Helical binders often meet their targets along a strip of nonpolar side chains, and the difficulty usually lies at the strip's edges. Here the target is a polyhydroxyalkanoic acid system family protein from Xenophilus. Its binding site sets a greasy helical surface beside a tryptophan and a cluster of mostly positive charges. A binder must bury nonpolar groups against the first without stranding charge there, and answer the second with acids, hydrogen bonds or flat rings. All structures and binding effects described here are computed; none has been measured.

Target sequence: MSEIHIERPHNLGLPRARGVATQWMAQARERWGLQFEHEPAAAAATTSADGQEPEDRIRFGGMGAEGTVQVGATRFVVHLSLGGLMAALAPTVEEKMTRKLDALLVQEAAAGG

Starting design, a 64-residue minibinder: SRKLREAEADYGELLSILEKRAKEKGEPGMREFRSLRREMMPQLQRVARRKAEAAALGLDDDDN

This is the structural model for those sequences.
Amino acid sequence: MSEIHIERPHNLGLPRARGVATQWMAQARERWGLQFEHEPAAAAATTSADGQEPEDRIRFGGMGAEGTVQVGATRFVVHLSLGGLMAALAPTVEEKMTRKLDALLVQEAAAGG
Amino acid sequence: SRKLREAEADYGELLSILEKRAKEKGEPGMREFRSLRREMMPQLQRVARRKAEAAALGLDDDDN
Repeated sequence: MSEIHIERPHNLGLPRARGVATQWMAQARERWGLQFEHEPAAAAATTSADGQEPEDRIRFGGMGAEGTVQVGATRFVVHLSLGGLMAALAPTVEEKMTRKLDALLVQEAAAGG
Repeated sequence: SRKLREAEADYGELLSILEKRAKEKGEPGMREFRSLRREMMPQLQRVARRKAEAAALGLDDDDN
């Protein structure tokens, strides 16, 4: 089993970060057929550190992959697990996901600024 | 459209990587590869259908 961890800082704040996450999920659903589910409100309010800031948590899965996206006011965190033969994709998937997330963050920052 | 072509290229790249690794593992790996390809094929067909629909409607200008 291969695990991917991607953390990308941003200065968007939570409302705009949620917009980016929505775009990311829509594109991923369309391209890869992934399924996304928001965790219950109590779990969605889980803080990522001692900051006690609310972060959304979204589970996703499909095509032999499982993962989560945490959407915070100052960062995105993606965890992804690839099993079996899919583990061979880990470097490529990490690169593609990071590139896509960065592009959406840049696009949203430009719209705000 | 460009996004649809990119999606097709992504699937092709991923399938190529999986096939190479599967061949290294022999028949058990090839069996797993065929199962994964079967799971991915509906999504690839969906992308191809949308591409054909866009072309039929003359909407092949989403490059910008």

On the target, L85, M86, A88, L89, T92 and V93 form the mainly nonpolar helical surface. W32 lies beside it, with R31, K96 and the acidic E30 nearby, and M63 offers a nonpolar patch in a loop. The binder presents two helices. On helix 1, L14, I17 and L18 cover the nonpolar surface, while E6, D10 and E13 face R31 and K96. On helix 2, E32 and L36 meet the L85 region, E39 and M40 meet M63, and R50 pairs with E30.

The first variant carries F33L, on helix 2. If one had to sum up F33L in a word, it would be neutral, as a prediction. F33 only grazes the target's L85, whereas L33 packs against it; elsewhere, the binder's Y11 loses its packing on R31. One nonpolar side chain replaces another at the rim, which may be why so little changes. The starting design remains the running best.

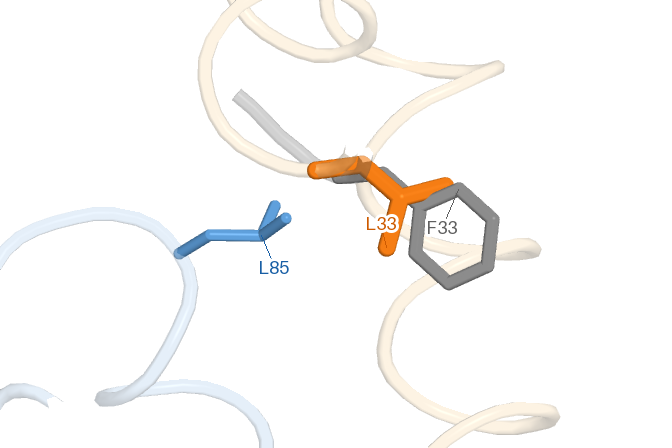
F33L in close-up, with the old side chain in gray, the new one in orange and the target's L85 in blue. The close-ups each come from a single predicted structure, whose polar contacts are dashed; some don't hold up in repeat predictions, and the text doesn't count them.

Next comes L14F, in the middle of helix 1. Affinity annotation (L14F): a predicted improvement over the running best. L14 packs on the target's W32 and L89. F14 keeps both and adds T92, V93 and K96, while Y11 gains M63 and M40 gains M86. A likely reason is that the larger aromatic side chain covers more of this nonpolar surface. L14F is carried forward.

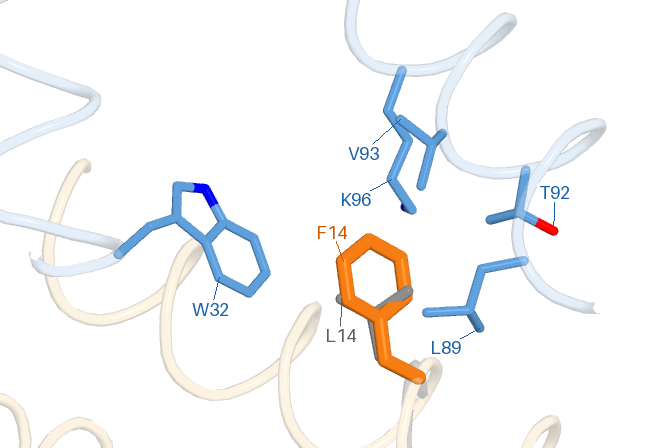
L14F in close-up, with the target's W32, L89, T92, V93 and K96.

E6A trims an acid near the start of helix 1. The mutation is predicted to render the binder neither more nor less potent at binding the target. In the running best, E6 no longer holds a steady contact, and A6 merely brushes the target's R31. D10 and Y11 gain hydrogen bonds to W32, Y11's being to its backbone, while E39 loses its packing on M63. With no steady salt bridge to lose, removing the charge plausibly costs little. The running best stands.

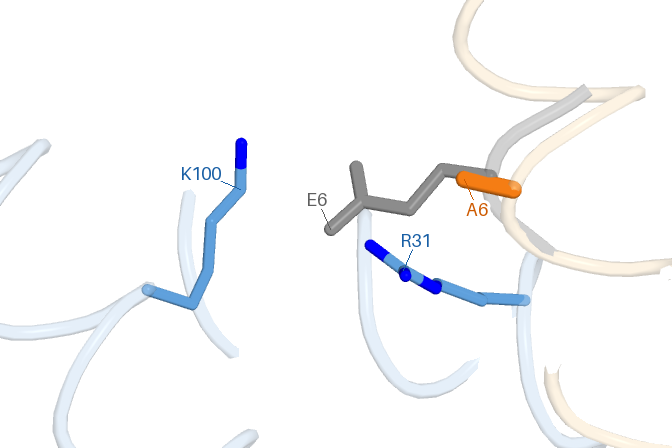
E6A in close-up, with the target's R31 and K100.

E13W + E39M alters both helices at once. In a word, the predicted result is worse. E13 forms a salt bridge with the target's K96; W13 gives that up and packs on T92 instead. At position 39, glutamate and methionine both pack on M63, and F14 loses V93. The lost salt bridge is a reasonable suspect, but the two mutations are not separated here. The pair is set aside.

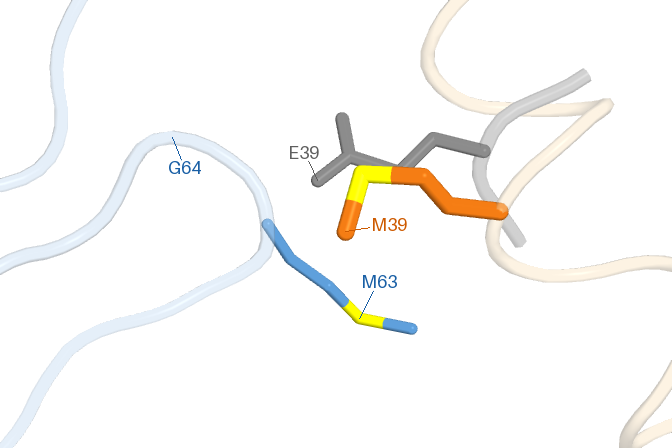
E39M in close-up, with the target's M63 and G64.

L18E places an acid in the nonpolar part of helix 1. Affinity annotation (L18E): a large predicted decline from the running best. L18 packs on the target's L85, M86 and L89. For E18 the model finds no pose reliable enough to read contacts from. The probable cause is a charge placed where the target offers only nonpolar side chains. The mutation is dropped.

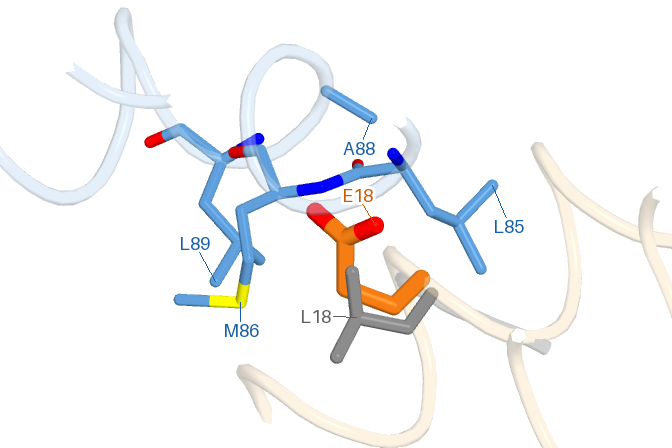
L18E in close-up, the variant laid onto the earlier design's pose, with the target's L85, M86, A88 and L89.

R46Y sits on helix 2, near the target's E30. It is predicted to leave the binder neither more nor less potent at binding the target. R46 hydrogen-bonds to the backbone of E30, and Y46 only skims that residue. Meanwhile D10 gains a hydrogen bond to W32, F14 gains packing on M63, and Y11 shifts its hydrogen bond from the backbone of R31 to that of W32; E39 loses M63. These gains may offset the lost bond. The running best is unchanged.

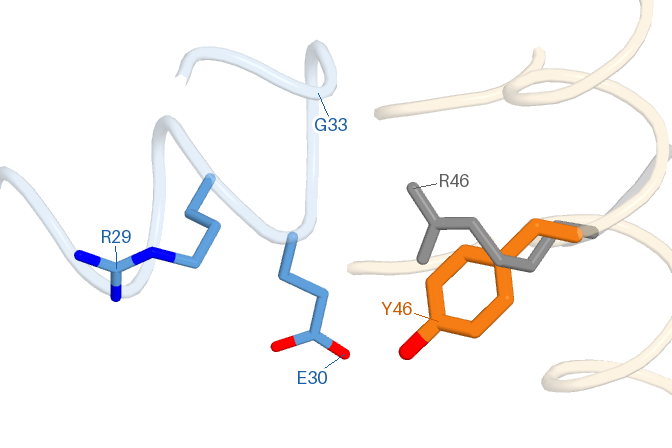
R46Y in close-up, with the target's R29, E30 and G33.

M40R + R46K returns to helix 2 with two basic residues. Summed up in a word, the pair is worse, by prediction. M40 packs on the target's M63 and M86, whereas R40 only grazes M63. K46 loses the hydrogen bond to the backbone of E30 and touches nothing steadily. D10 gains a hydrogen bond to W32, and E39 loses M63. Since R46Y also gives up the bond at position 46 without a predicted penalty, the charge set against two methionines is the likelier problem, though M40R is not tested alone. The running best stays.

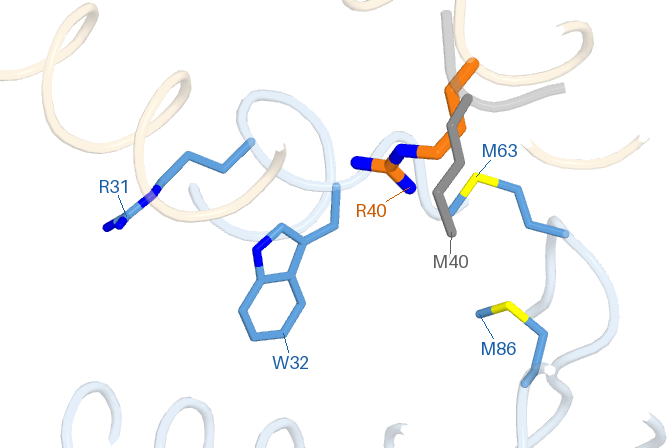
M40R in close-up, with the target's R31, W32, M63 and M86.

Y11F + F14L takes a hydroxyl from one ring on helix 1 and restores the original leucine at position 14. Affinity annotation (Y11F + F14L): a predicted decline from the running best. F11 loses the hydrogen bond to the backbone of the target's R31 but packs on R31, W32 and M63. L14 keeps W32 and L89 and gives up T92, V93 and K96. Q43 gains contacts with E30 and R31, while E39 and M40 lose M63 and M86 respectively. The smaller side chain at position 14 is a plausible cause, in keeping with L14F, but the pair leaves Y11F unjudged. Neither mutation is kept.

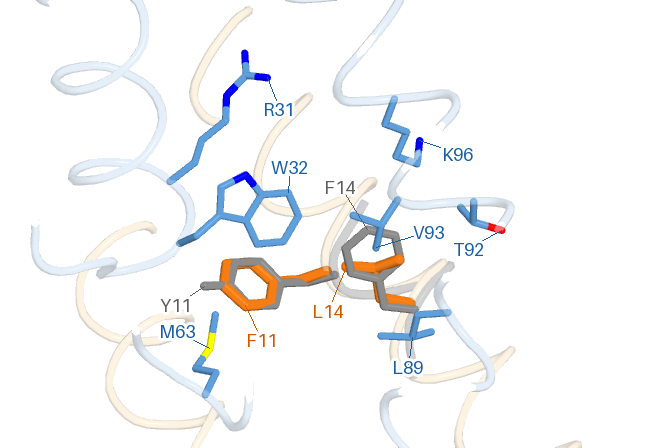
F14L and Y11F in close-up, with the target's R31, W32, M63, L89, T92, V93 and K96.

K25L + E32L replaces two charged residues with leucine, one on each helix. Together they are predicted to render the binder neither more nor less potent at binding the target. Residue 25 only skims the target's L85 before and after. E32 packs on G84 and L85 and hydrogen-bonds to the backbone of L85; L32 retains just a light touch on L85. Y11 gains a hydrogen bond to the backbone of W32, which may be partial compensation. The running best holds.

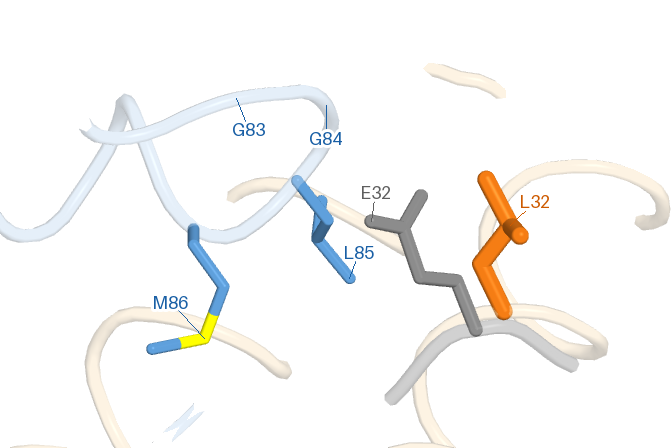
E32L in close-up, with the target's G83, G84, L85 and M86.

Y11F + A22G makes two small reductions on helix 1. In a word, the pair is better, as a prediction. F11 loses the hydrogen bond to the backbone of the target's R31 but keeps its packing on W32 and M63. G22 only grazes L85, where A22 packs. D10 and Q43 gain hydrogen bonds, to W32 and to the backbone of E30, and E13 packs on T92; E39 loses M63. These gains may outweigh the losses, but the credit cannot be divided between the two mutations. Both are carried forward.

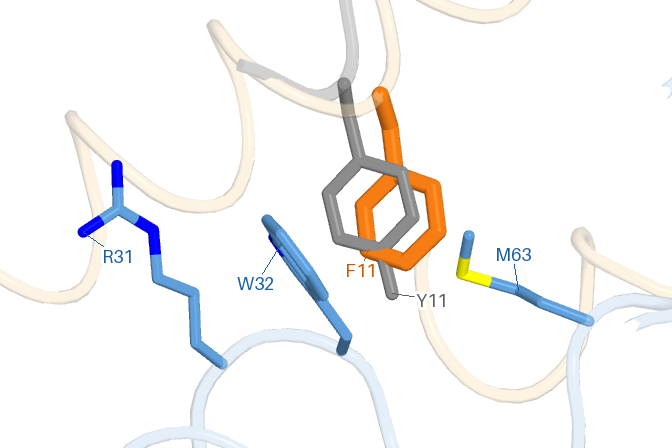
Y11F in close-up, with the target's R31, W32 and M63.

V47Y + K51R changes two positions on helix 2. Affinity annotation (V47Y + K51R): a predicted decline from the running best. V47 brushes the target's R31, and Y47 packs on it. Residue 51 makes no steady contact as lysine or arginine. E6 loses its salt bridge with R31, D10 its hydrogen bond to W32, and Q43 its packing on W32. The new ring contact apparently does not repay those losses. The pair is rejected.

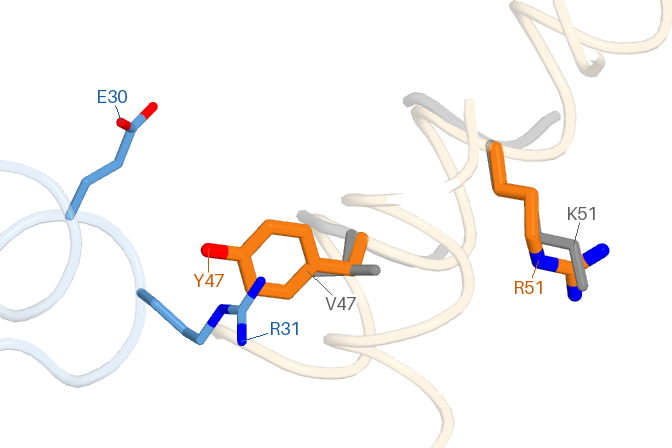
V47Y and K51R in close-up, the old binder laid onto the new pose, with the target's E30 and R31.

K51R is then made alone. It is predicted to render the binder less potent at binding the target. Neither side chain holds a steady contact, and the charge is the same. K3 and L4 gain packing on the target's Q27 and E30, while E13 loses T92. These contacts do not explain the decline. K51 is retained.

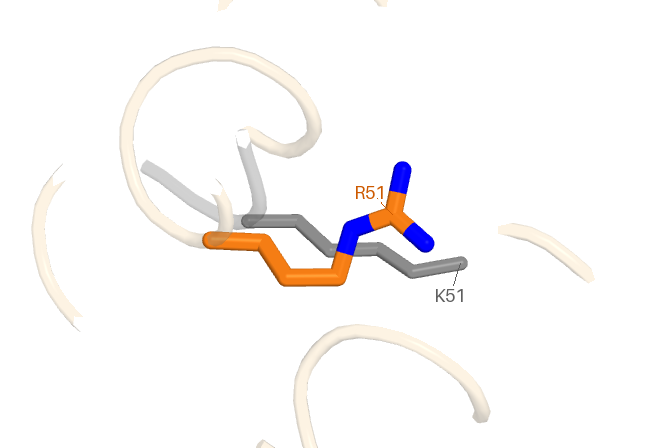
K51R in close-up, the old binder laid onto the new pose, with no target residue close enough to be drawn.

V47Y, too, is made alone. Its one-word summary is worse, and by a large predicted margin. Y47 again packs on the target's R31, and E39 regains M63. Against that, D10 loses its hydrogen bond to W32, E13 its packing on T92, and Q43 its hydrogen bond to the backbone of E30. The lost polar contacts may contribute, though they hardly account for the size of the drop. V47 stays.

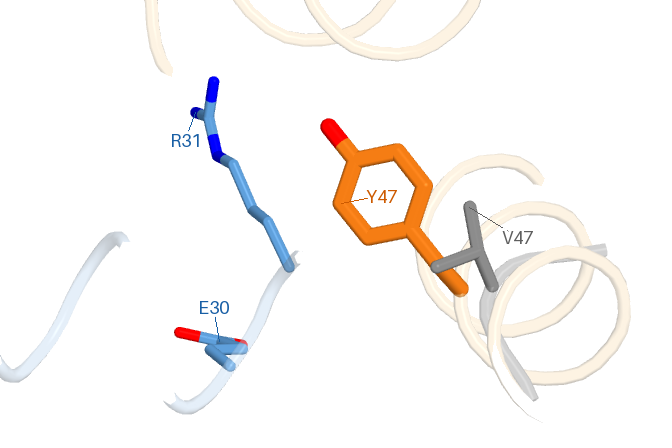
V47Y in close-up, with the target's E30 and R31.

F14I tries a branched aliphatic side chain at position 14. Affinity annotation (F14I): a large predicted decline from the running best. F14 packs on the target's W32, M63, L89, T92, V93 and K96; I14 keeps only W32 and L89. D10 also loses its hydrogen bond to W32 and its packing on K96, and E13 loses T92. The smaller, non-aromatic side chain probably leaves too much of the surface uncovered. F14 remains.

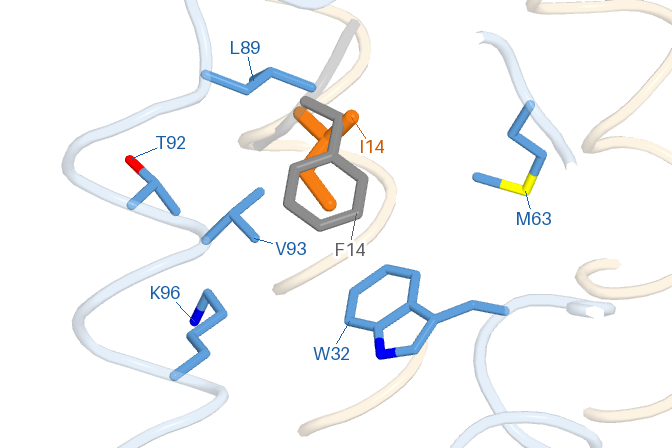
F14I in close-up, with the target's W32, M63, L89, T92, V93 and K96.

A7L + F14I combines that mutation with a larger residue near the start of helix 1. The pair is predicted to render the binder far less potent at binding the target. L7 packs on the target's R31, as A7 does, and I14 again keeps only W32 and L89. R50 gains packing on E30, but E6 loses its salt bridge with R31, D10 its hydrogen bond to W32, and F11 its packing on M63. F14I alone brings a similarly large decline, so it probably explains much of this one. The running best is kept.

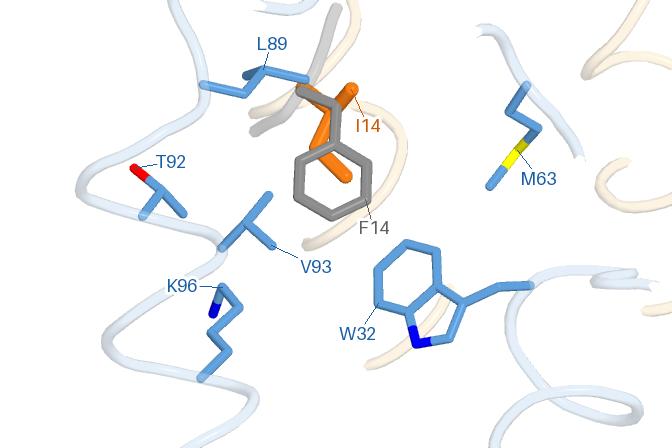
F14I in close-up, from the variant that also carries A7L, with the target's W32, M63, L89, T92, V93 and K96.

R21A + V47Y joins a reduction on helix 1 to the tyrosine on helix 2. Summed up in a word, it is better, and by a large predicted margin. A21 keeps the packing on the target's L85 but loses A88. Y47 now packs on both E30 and R31 and hydrogen-bonds to R31. Q43 gains packing on R31 and M63, and E39 packs on M63, while D10, F11 and E13 lose contacts with W32, M63 and T92 respectively. Because V47Y alone is predicted to be far worse, the gain depends on the combination or on R21A, which is not tested by itself. The contacts do not show why the tyrosine fits better here. Both mutations are carried forward.

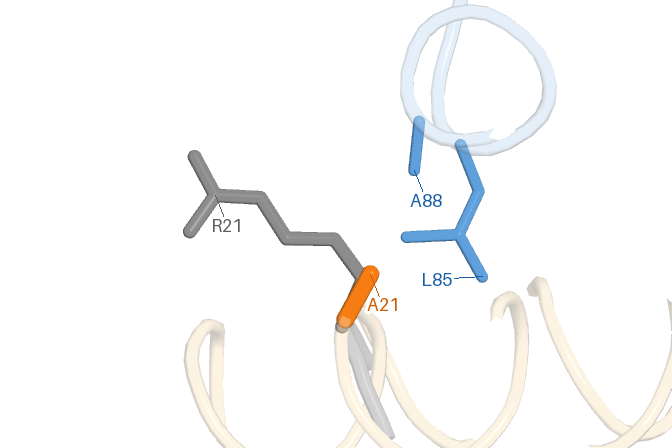
R21A in close-up, with the target's L85 and A88.

This variant is the overall best. It carries Y11F, L14F, R21A, A22G and V47Y, and it is predicted to bind far better than the starting design.

Final design: SRKLREAEADFGEFLSILEKAGKEKGEPGMREFRSLRREMMPQLQRYARRKAEAAALGLDDDDN

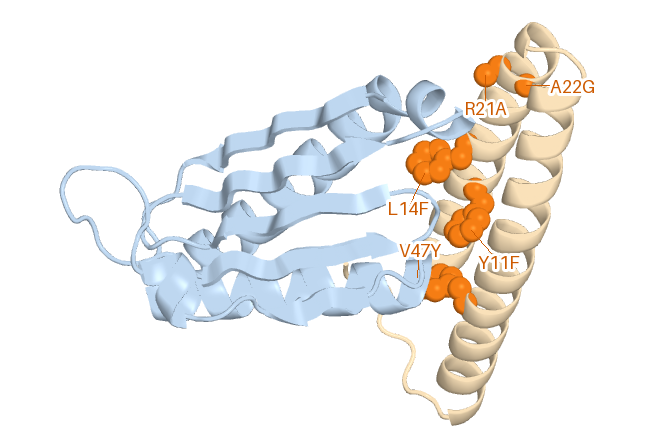
The whole final complex, with the target in pale blue, the binder in pale orange and the side chains that differ from the start as orange spheres.

What this target wants, as far as the predictions favor anything, is first a broad nonpolar face on helix 1. Position 14 gives the clearest lesson: phenylalanine is favored over leucine and strongly over isoleucine, in line with its wider contact across W32, L89, T92, V93 and K96. Position 18 needs a nonpolar side chain against L85, M86 and L89, and an acid there is strongly disfavored. I17 packs on the same surface but is never varied.

Around that face, acids suit the target's basic residues. D10 and E13 pair with K96 in the final model, and D10 and E6 with R31. The support is uneven: E6A is neutral in an earlier background, and the loss of E13 is tested only alongside E39M. On helix 2, a nonpolar residue at position 40 suits M63, with arginine a doubtful choice. K51 is best left alone; it pairs with E30 in the final model, and arginine is predicted to be worse. Positions 33 and 46 tolerate the single changes tried, and 25 and 32 tolerate leucine together.

The remaining lessons belong to pairs. Phenylalanine at 11 is favored alongside glycine at 22, and tyrosine at 47 only alongside alanine at 21. A side chain that gains a contact can still weaken the predicted complex, so a mutation is best judged in the background that will carry it.